Fitting a nanobody to a CdiI immunity protein domain

A surface that mixes acidic groups with exposed aromatic rings poses a double problem: a partner must cover the nonpolar patches without stripping water from charges it cannot pair. The site studied here, on a CdiI immunity protein domain-containing protein, was such a surface. Nothing was measured experimentally; all structures and binding effects were computed predictions.

Target sequence: MGFEGAVWRLMRQEELLGEIVIDEADFPWLNGRFVPTPTFSEVKPWFDASLALMEAEEYEQFDHAYERIADTLSLVAPSGPVAEFLLHISDDRAWFRWSDEPFGDG

Starting nanobody: QVQLQESGGGLVQAGGSLRLSCTTSGFTSRLFILSWFRQAPGEEREFVGAIVGYDDDTDYADSVKGRFTISRDNAKNTFYLQMNSLKTEDTAVYYCAATYEFGQKVRRPERYNYWGQGTQVTVSS

The two are predicted to dock like this:
């Protein structure tokens, strides 16, 4: 995965919420340093809530809570927006998976 | 709860092939990772390969890369481990394991919450 140093962007429409500077690839995750803009504070509770649900092993509730992130925000690779993503943000770290096609039924 | 059941183990000669199956049920989210591990007597469980439950992306241990392939049949809720060019060193109990999306280091068995019972694969020379 030769993505070290790449900058990914978390967007709400045209508004930048933060950048992820990639520093590790550890299948299936890309990991990086998260550099928020001030506006990120408006959505930070969504990421905090979804992560707390995963840590509590409340997976069905996680799926519901994550819909707001998935429906409202975009993740943009250096090559352009991705079709779907699973993104966690905690403190100054982000780790995520993505697809150029919609996620399949499981 | 998530249930996993392996099948397809047996005795096979070196150079041969074998396909293992892992039948799954009870997932409450499509955001899971399914992996195969194996354990030889007196050894720790060893990562063999993983597949992401929602997009079929895969990863393999170097020792099996190019010889083993993971695939799925969604209609049957079944994942497969196709093992080709088998070696005596592949002799082990093979396990399928699953975890919902949670953190890093998915090659480590400690990250997996759900395990099958295992199926024995014996490769004779």
């Amino acid at each position: 995965m030769g993505f070290e140093g790449a900058v990914w962007r978390l967007m709400r429409q045209e508004e930048l919420l933060g950048e992820i500077v990639i520093d590790e690839a550890d299948f299936p995750w890309l990991n990086g340093r998260f550099v928020p803009t001030p506006t990120f504070s408006e959505v930070k509770p969504w990421f905090d809530a979804s992560l707390a649900l995963m840590e509590a092993e409340e997976y069905e509730q996680f799926d519901h809570a994550y819909e707001r992130i998935a429906d409202t925000l975009s993740l943009v690779a250096p090559s352009g927006p991705v079709a779907e993503f699973l993104l966690h943000i905690s403190d100054d770290r982000a780790w995520f998976r993505w697809s150029d096609e919609p996620f399949g039924d499981g | 709860q998530v249930q996993l059941q392996e099948s397809g183990g047996g005795l096979v000669q070196a150079g041969g092939s074998l396909r293992l199956s892992c039948t799954t049920s009870g997932f409450t989210s499509r955001l899971f990772i399914l992996s195969w591990f194996r354990q030889a007597p007196g050894e720790e469980r060893e990562f063999v390969g993983a597949i992401v439950g929602y997009d079929d992306d895969t990863d393999y241990a170097d020792s099996v890369k190019g010889r083993f392939t993971i695939s799925r049949d969604n209609a049957k809720n079944t994942f497969y481990l196709q093992m080709n060019s088998l070696k005596t060193e592949d002799t082990a109990v093979y396990y399928c394991a699953a975890t919902y999306e949670f953190g890093q280091k998915v090659r480590r068995p400690e990250r997996y919450n759900y395990w099958g019972q295992g199926t024995q694969v014996t490769v004779s020379s």

Residues were numbered sequentially along each chain, without an antibody numbering scheme. All three binding loops, CDR1, CDR2 and CDR3, touched the target. At each step a script altered the current lead, the best design so far, and only changes that improved the prediction were carried forward.

Tyr100→Phe, in CDR3, was predicted to bind worse. The tyrosine had rested against the target's Tyr59, on a helix. Only a hydroxyl was removed, but the variant could not be placed reliably on the target, so the contacts offered no explanation.

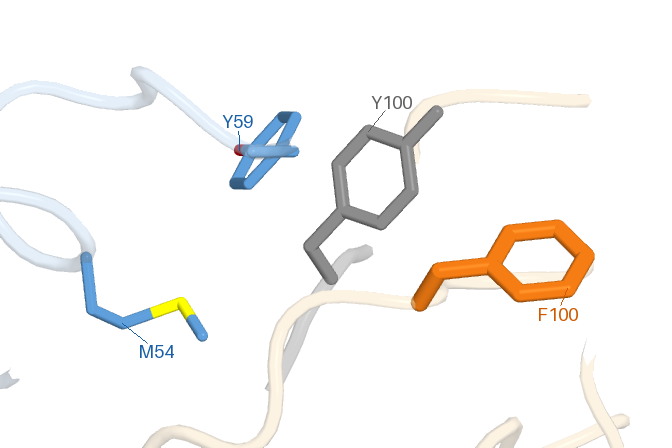
Tyr100→Phe, with the old side chain gray, the new one orange, and target residues Met54 and Tyr59 blue. In every panel, a dashed line is a polar contact in that particular model; the text counts only contacts that most of the models share.

With Arg30→Leu, in CDR1, the modelled interaction got weaker. Arginine had formed a salt bridge with the target's Glu84 and lain against its Phe103. The variant's binding geometry was uncertain, but leucine cannot pair with a carboxylate, which was a plausible cost.

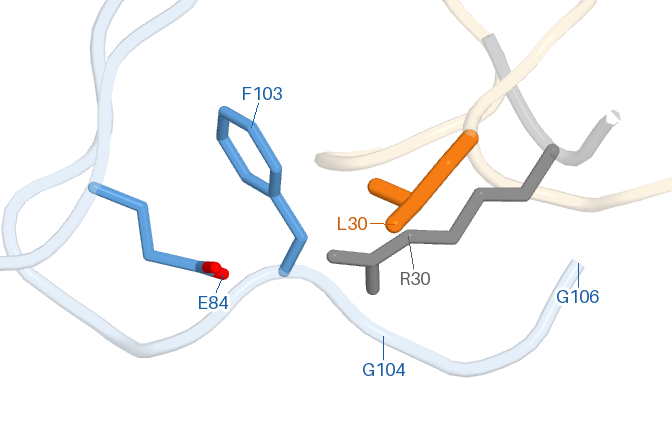
Arg30→Leu, laid onto the earlier design's pose, with target Glu84, Phe103, Gly104 and Gly106.

Tyr54→Phe/Gly103→Arg, in CDR2 and CDR3, was expected to be a stronger binder and became the current lead. Position 54 stayed against target Phe103 but gave up its hydrogen bonds to target Arg97 and Gly104. The new arginine kept glycine's backbone hydrogen bond to target Trp29. Nearby, binder Glu101 gained a salt bridge with target Arg97, and binder Phe102 gained packing with target His88 and a backbone hydrogen bond to Trp95. Neither change could be credited alone.

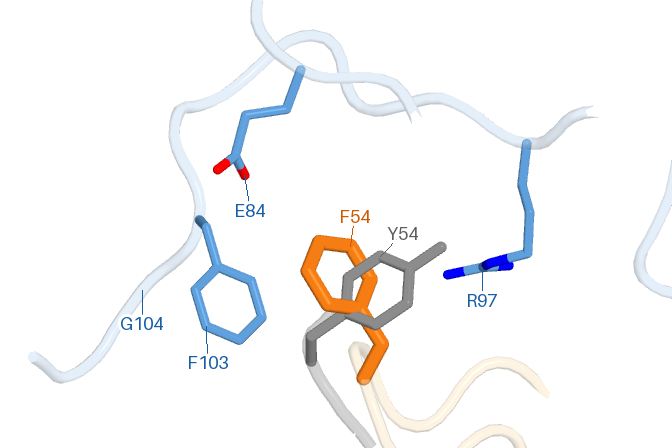
Tyr54→Phe with target Glu84, Arg97, Phe103 and Gly104.

Val52→Pro/Phe102→Leu was predicted to bind far worse. In CDR2, Val52 had covered the target's Phe27 and Pro28, while Phe102 in CDR3 had met its Met54, Glu55 and His88. No dependable complex emerged. Proline may have distorted the backbone, or leucine may have filled the ring's space poorly.

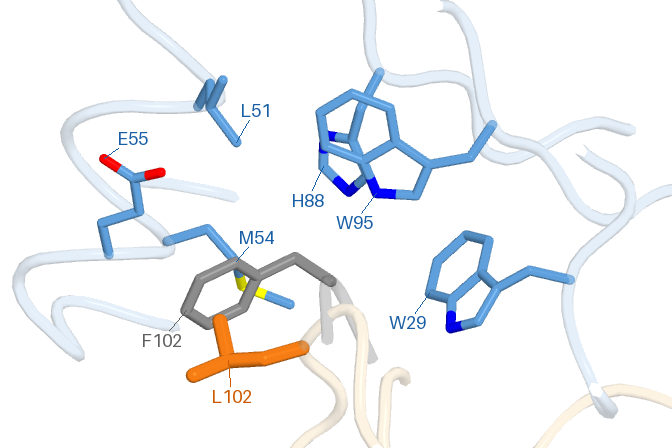
Phe102→Leu with target Trp29, Met54, Glu55, His88 and Trp95.

Ser29→Tyr/Thr58→Leu made the modelled interaction much weaker. The small CDR1 serine had sat against target Tyr59, and the CDR2 threonine had only grazed target Phe27. Crowding by the new ring was one possibility, but the variant's placement was too uncertain to tell.

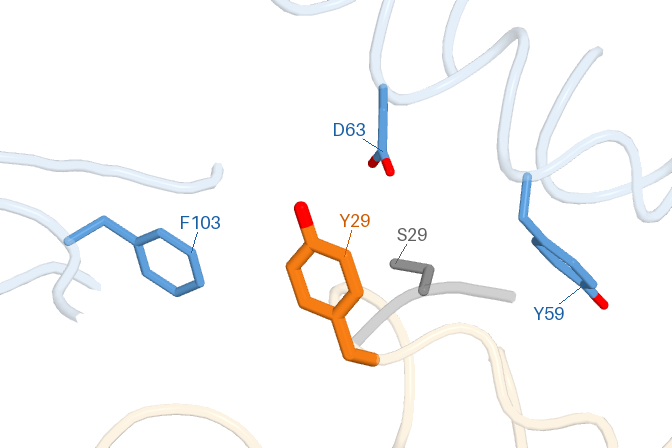
Ser29→Tyr, laid onto the earlier design's pose, with target Tyr59, Asp63 and Phe103.

Asp59→Leu/Val106→Leu, in CDR2 and CDR3, was expected to be a weaker binder. Leu59 touched target Phe27 as the aspartate had. Valine had spanned target Phe27 and Pro28, whereas Leu106 reached only Pro28, and binder Arg30 slipped off target Phe103. Extra hydrocarbon brought no new partners on this target loop.

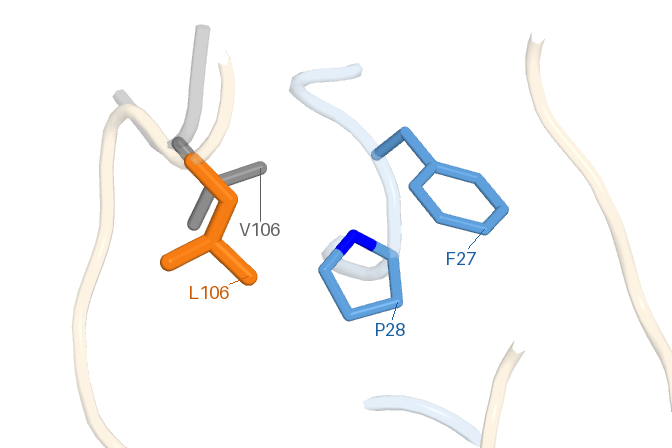
Val106→Leu with target Phe27 and Pro28.

Phe102→Met was predicted to bind worse. Methionine kept contact with target Met54 but lost the packing against Glu55 and His88 and the backbone hydrogen bond to Trp95. The salt bridge from binder Glu101 to target Arg97 also disappeared. A flexible chain apparently could not bridge the target's helix and strands as the flat ring had.

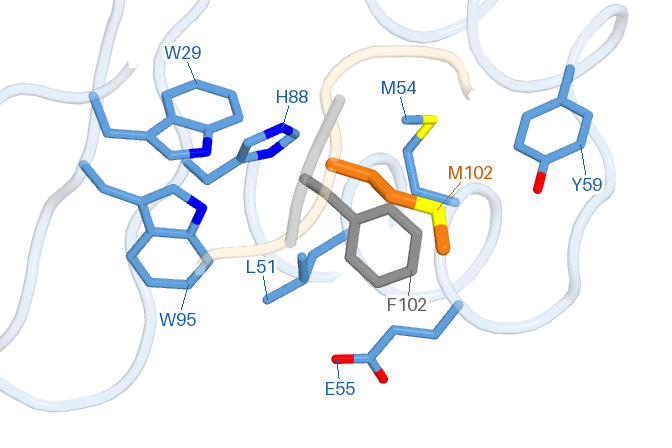
Phe102→Met with target Trp29, Met54, Glu55, His88 and Trp95.

With Phe54→Leu the modelled interaction got stronger, and the change was kept. Leucine leaned on target Phe103 just as the ring had. Binder Arg30 exchanged its own contact with that residue for a hydrogen bond to the backbone of target Gly104, while binder Lys105 lost a salt bridge with target Asp26. These mixed shifts did not clearly explain the gain.

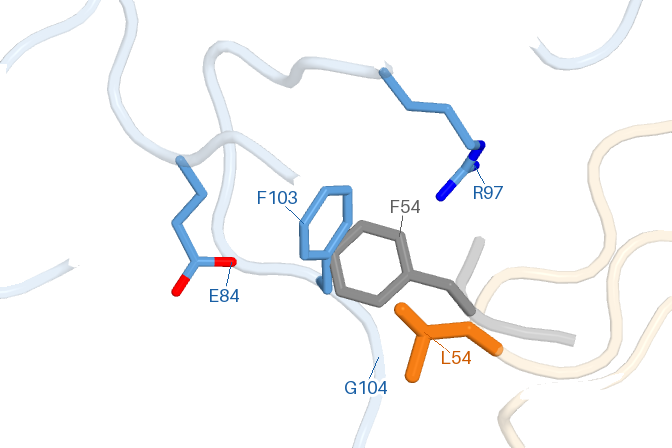
Phe54→Leu with target Glu84, Arg97, Phe103 and Gly104.

Leu54→Val/Lys105→Tyr was expected to be a much weaker binder. Valine still touched target Phe103 and also reached Gly106. In CDR3, tyrosine kept the backbone hydrogen bond to target Asp26 but forfeited lysine's salt bridge with Glu24, and binder Arg30 lost its bond to target Gly104. Removing a positive charge beside an acidic strand may have outweighed contacts gained elsewhere, though neither change was tested alone.

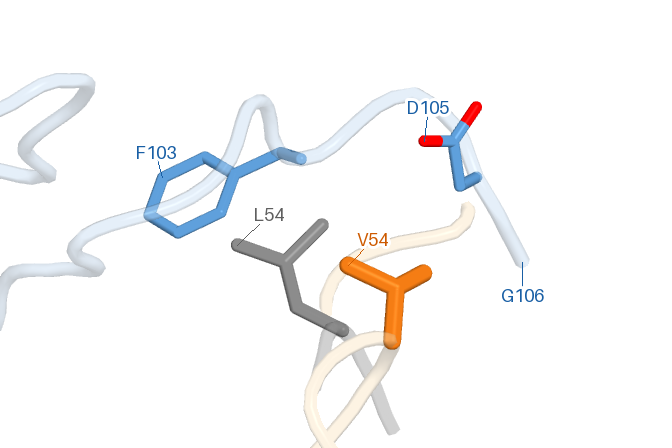
Leu54→Val, the old binder laid onto the new pose, with target Phe103, Asp105 and Gly106.

Leu31→Phe, in CDR1, was predicted to bind better and entered the current lead. Leucine had touched the target's helical Met54, Tyr59 and Phe62; the ring instead lay among its Phe62, Asp63, Leu86 and Phe103. Binder Thr28 gained a backbone hydrogen bond with target Glu60, and binder Ser29 and Arg30 formed hydrogen bonds to target Asp63. The larger side chain seemed to seat the whole loop by spanning a mostly nonpolar patch.

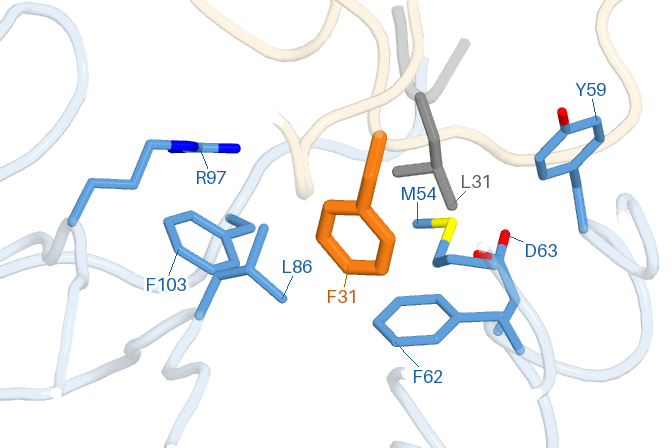
Leu31→Phe with target Met54, Tyr59, Phe62, Asp63, Leu86 and Phe103.

Leu54→Phe, which restored the earlier ring, made the modelled interaction far weaker. Leucine had by now been touching only target Gly104. Phenylalanine met target Leu86, Arg97 and Phe103 and bonded to Gly104 through its backbone. However, binder Glu101 lost its packing against target Arg97 and its backbone hydrogen bond to His88, suggesting that ring and glutamate competed for the same region.

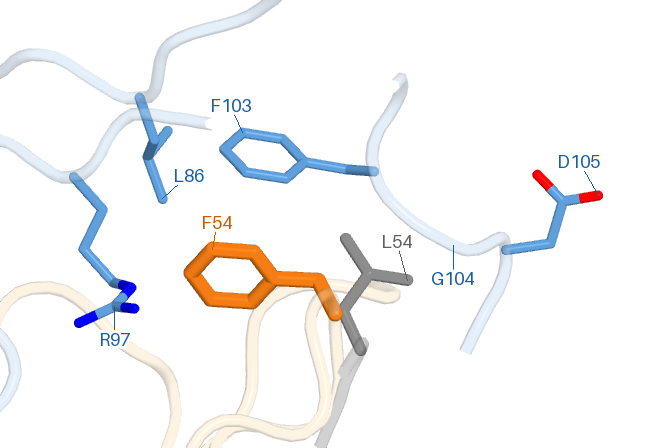
Leu54→Phe with target Leu86, Arg97, Phe103 and Gly104.

Leu54→Phe/Glu101→Leu was expected to be a stronger binder, and both changes were adopted. Phe54 made the same contacts as in the preceding step. Glu101 had touched target Trp29 and Leu86 and paired with Arg97; leucine settled against target Pro28 and Trp29 and preserved the backbone bond to His88. Binder Asp57 paired with target Arg97, as it also had with Phe54 alone. Since the two variants differed only at position 101, leucine there accounted for the reversal, probably by leaving room for the ring.

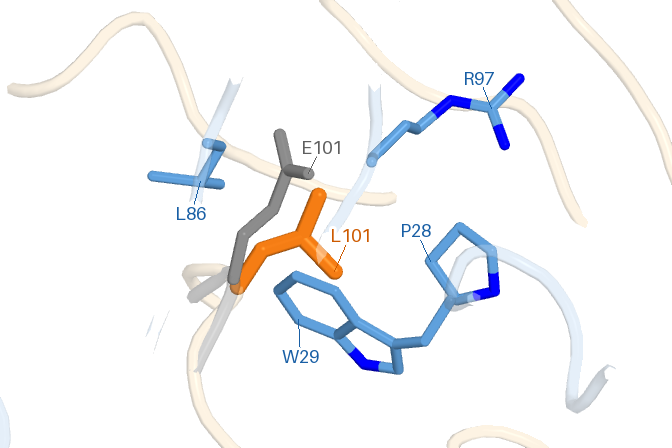
Glu101→Leu with target Pro28, Trp29, Leu86 and Arg97.

Asp57→Tyr/Arg103→Lys was predicted to bind much worse. In CDR2, tyrosine lay against target Phe27 and Arg97 but could not reproduce aspartate's salt bridge with the latter, and binder Val52 also lost touch with that arginine. Lysine retained the backbone bond to target Trp29. The lost charge pair was the likelier cause, although it was not isolated.

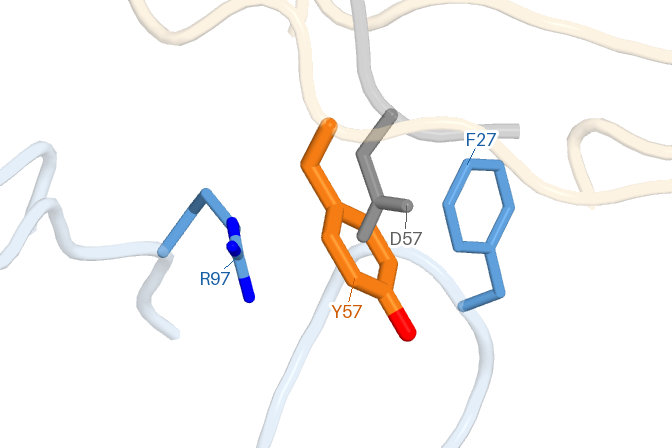
Asp57→Tyr with target Phe27 and Arg97.

Asn113→Phe, late in CDR3, left the modelled interaction essentially unchanged and was not kept. Asparagine had only brushed target Tyr59, and the ring found no lasting partner, as might be expected at the rim of an interface.

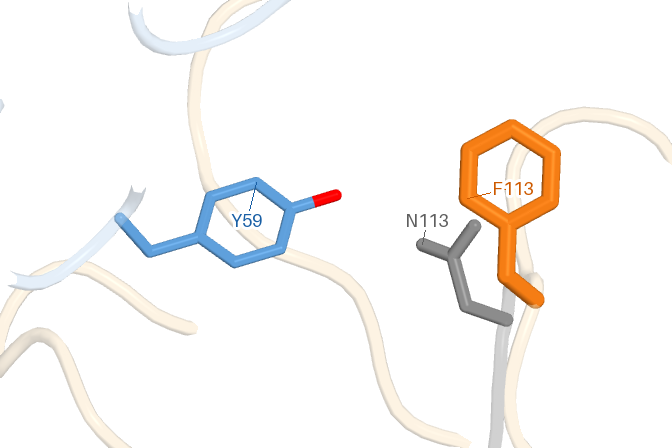
Asn113→Phe with target Tyr59.

With Asp55→Glu/Val106→Asn the modelled interaction got weaker. The longer CDR2 acid maintained the salt bridge with target Arg97. Valine had rested on target Pro28, whereas asparagine merely skimmed the stretch from Asp26 to Trp29. A polar amide may have suited the proline ring poorly, though binder Val52 and framework Arg72 also lost contacts.

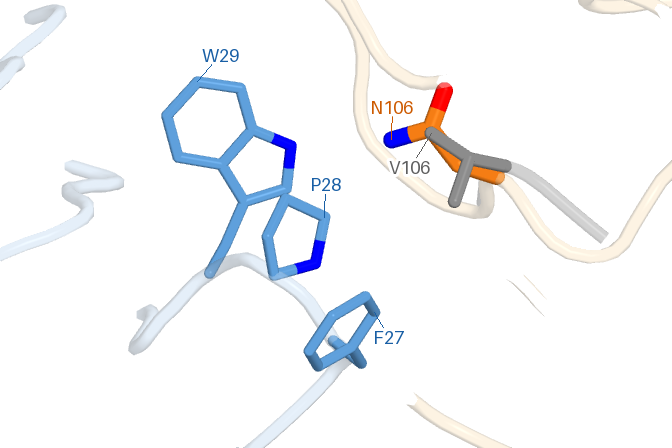
Val106→Asn with target Phe27, Pro28 and Trp29.

Phe31→Ile/Asp57→Ser was expected to be a far weaker binder. Of the ring's target partners, isoleucine retained only Leu86, and serine reduced the salt bridge with target Arg97 to a hydrogen bond. Backbone bonds from binder Arg30 to target Asp63 and from binder Leu101 to target His88 vanished too. Either the smaller nonpolar surface or the missing charge could have been responsible.

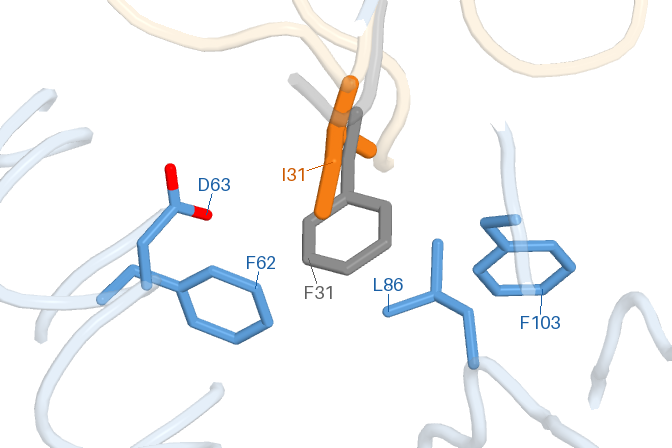
Phe31→Ile with target Phe62, Asp63, Leu86 and Phe103.

Arg30→Tyr was predicted to bind worse. Arginine had paired with target Glu84, hydrogen-bonded to Asp63 and Gly104, and lain along Asp105. Tyrosine offered only packing against target Phe103 and Gly104. Together with the earlier leucine variant, this suggested that the acidic surroundings favored a long, positively charged donor.

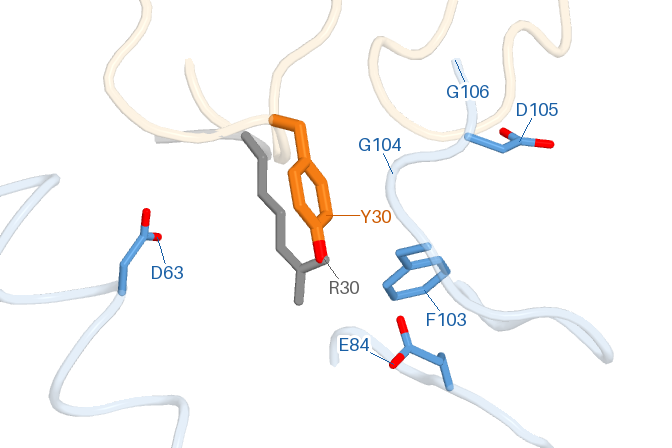
Arg30→Tyr with target Asp63, Glu84, Phe103, Gly104 and Asp105.

Thr58→Met/Phe102→Gln weakened the modelled interaction. Position 58 remained at the fringe of target Phe27. Glutamine formed hydrogen bonds with target Trp29, Met54 and Tyr59 but lost the ring's contacts with Glu55, His88 and Trp95, and binder Arg103 came near the like charge of target Arg93. The new bonds may not have repaid the cost of taking an amide out of water.

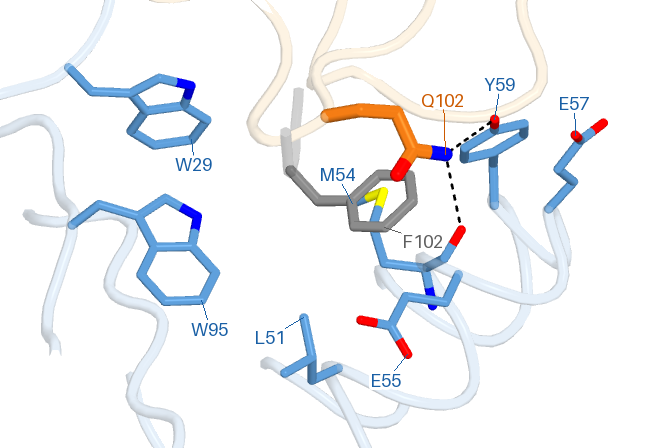
Phe102→Gln with target Trp29, Met54, Glu55, Tyr59 and Trp95.

Thr28→Gln/Gly53→Tyr, in CDR1 and CDR2, was expected to be a weaker binder. Glutamine, like threonine, scarcely reached target Tyr59, Glu60 and Asp63. Tyrosine met target Gly106, but binder Phe32 and Arg72 lost their contacts with that residue, and binder Arg30 left target Asp105. The added bulk may have displaced the end of the target chain.

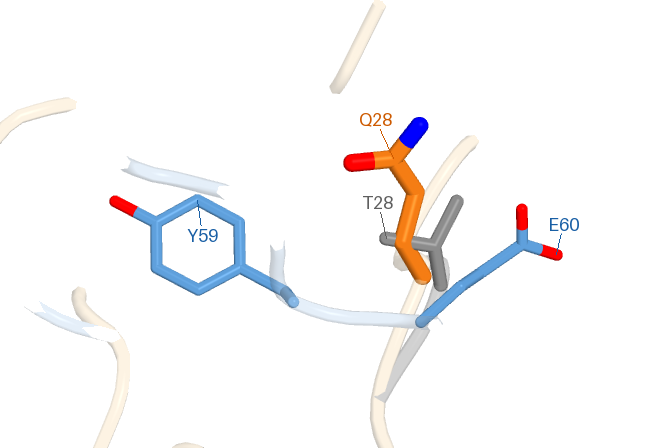
Thr28→Gln with target Tyr59 and Glu60.

The best design overall was the one reached at the twelfth step. It carried Leu31→Phe/Tyr54→Phe/Glu101→Leu/Gly103→Arg, had a confidently modelled interface, and was predicted to bind far better than the starting nanobody.

Final sequence: QVQLQESGGGLVQAGGSLRLSCTTSGFTSRFFILSWFRQAPGEEREFVGAIVGFDDDTDYADSVKGRFTISRDNAKNTFYLQMNSLKTEDTAVYYCAATYLFRQKVRRPERYNYWGQGTQVTVSS

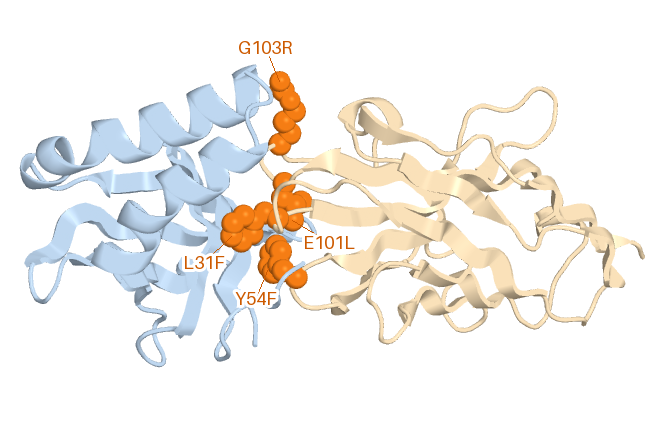
The final complex, with the target pale blue, the binder pale orange, and side chains that differ from the start as orange spheres.

For this target, the predictions favored a nonpolar center bordered by matched charges. The binder's center wanted aromatic rings at position 31, against target Phe62, Leu86 and Phe103, and at position 102, between target Met54 and His88. Positions 54 and 101 had to be chosen together: leucine was preferred to phenylalanine at 54 while 101 was glutamate, but Phe54 with Leu101 did better still. At the border, the favored designs paired binder Arg30 with target Glu84, binder Lys105 with target Glu24, and binder Asp55 and Asp57 with target Arg97. They also kept binder Tyr100 against target Tyr59 and compact valines at 52 and 106 over target Pro28, although the evidence for positions 52, 55, 57, 105 and 106 came only from paired changes.

The predictions argued against trading those salt bridges for packing, replacing the rings at 31 and 102 with aliphatic or polar chains and, less certainly, putting bulky side chains at 29 or 53. Added contacts alone were a poor guide, because a side chain could gain partners while its neighbors lost theirs.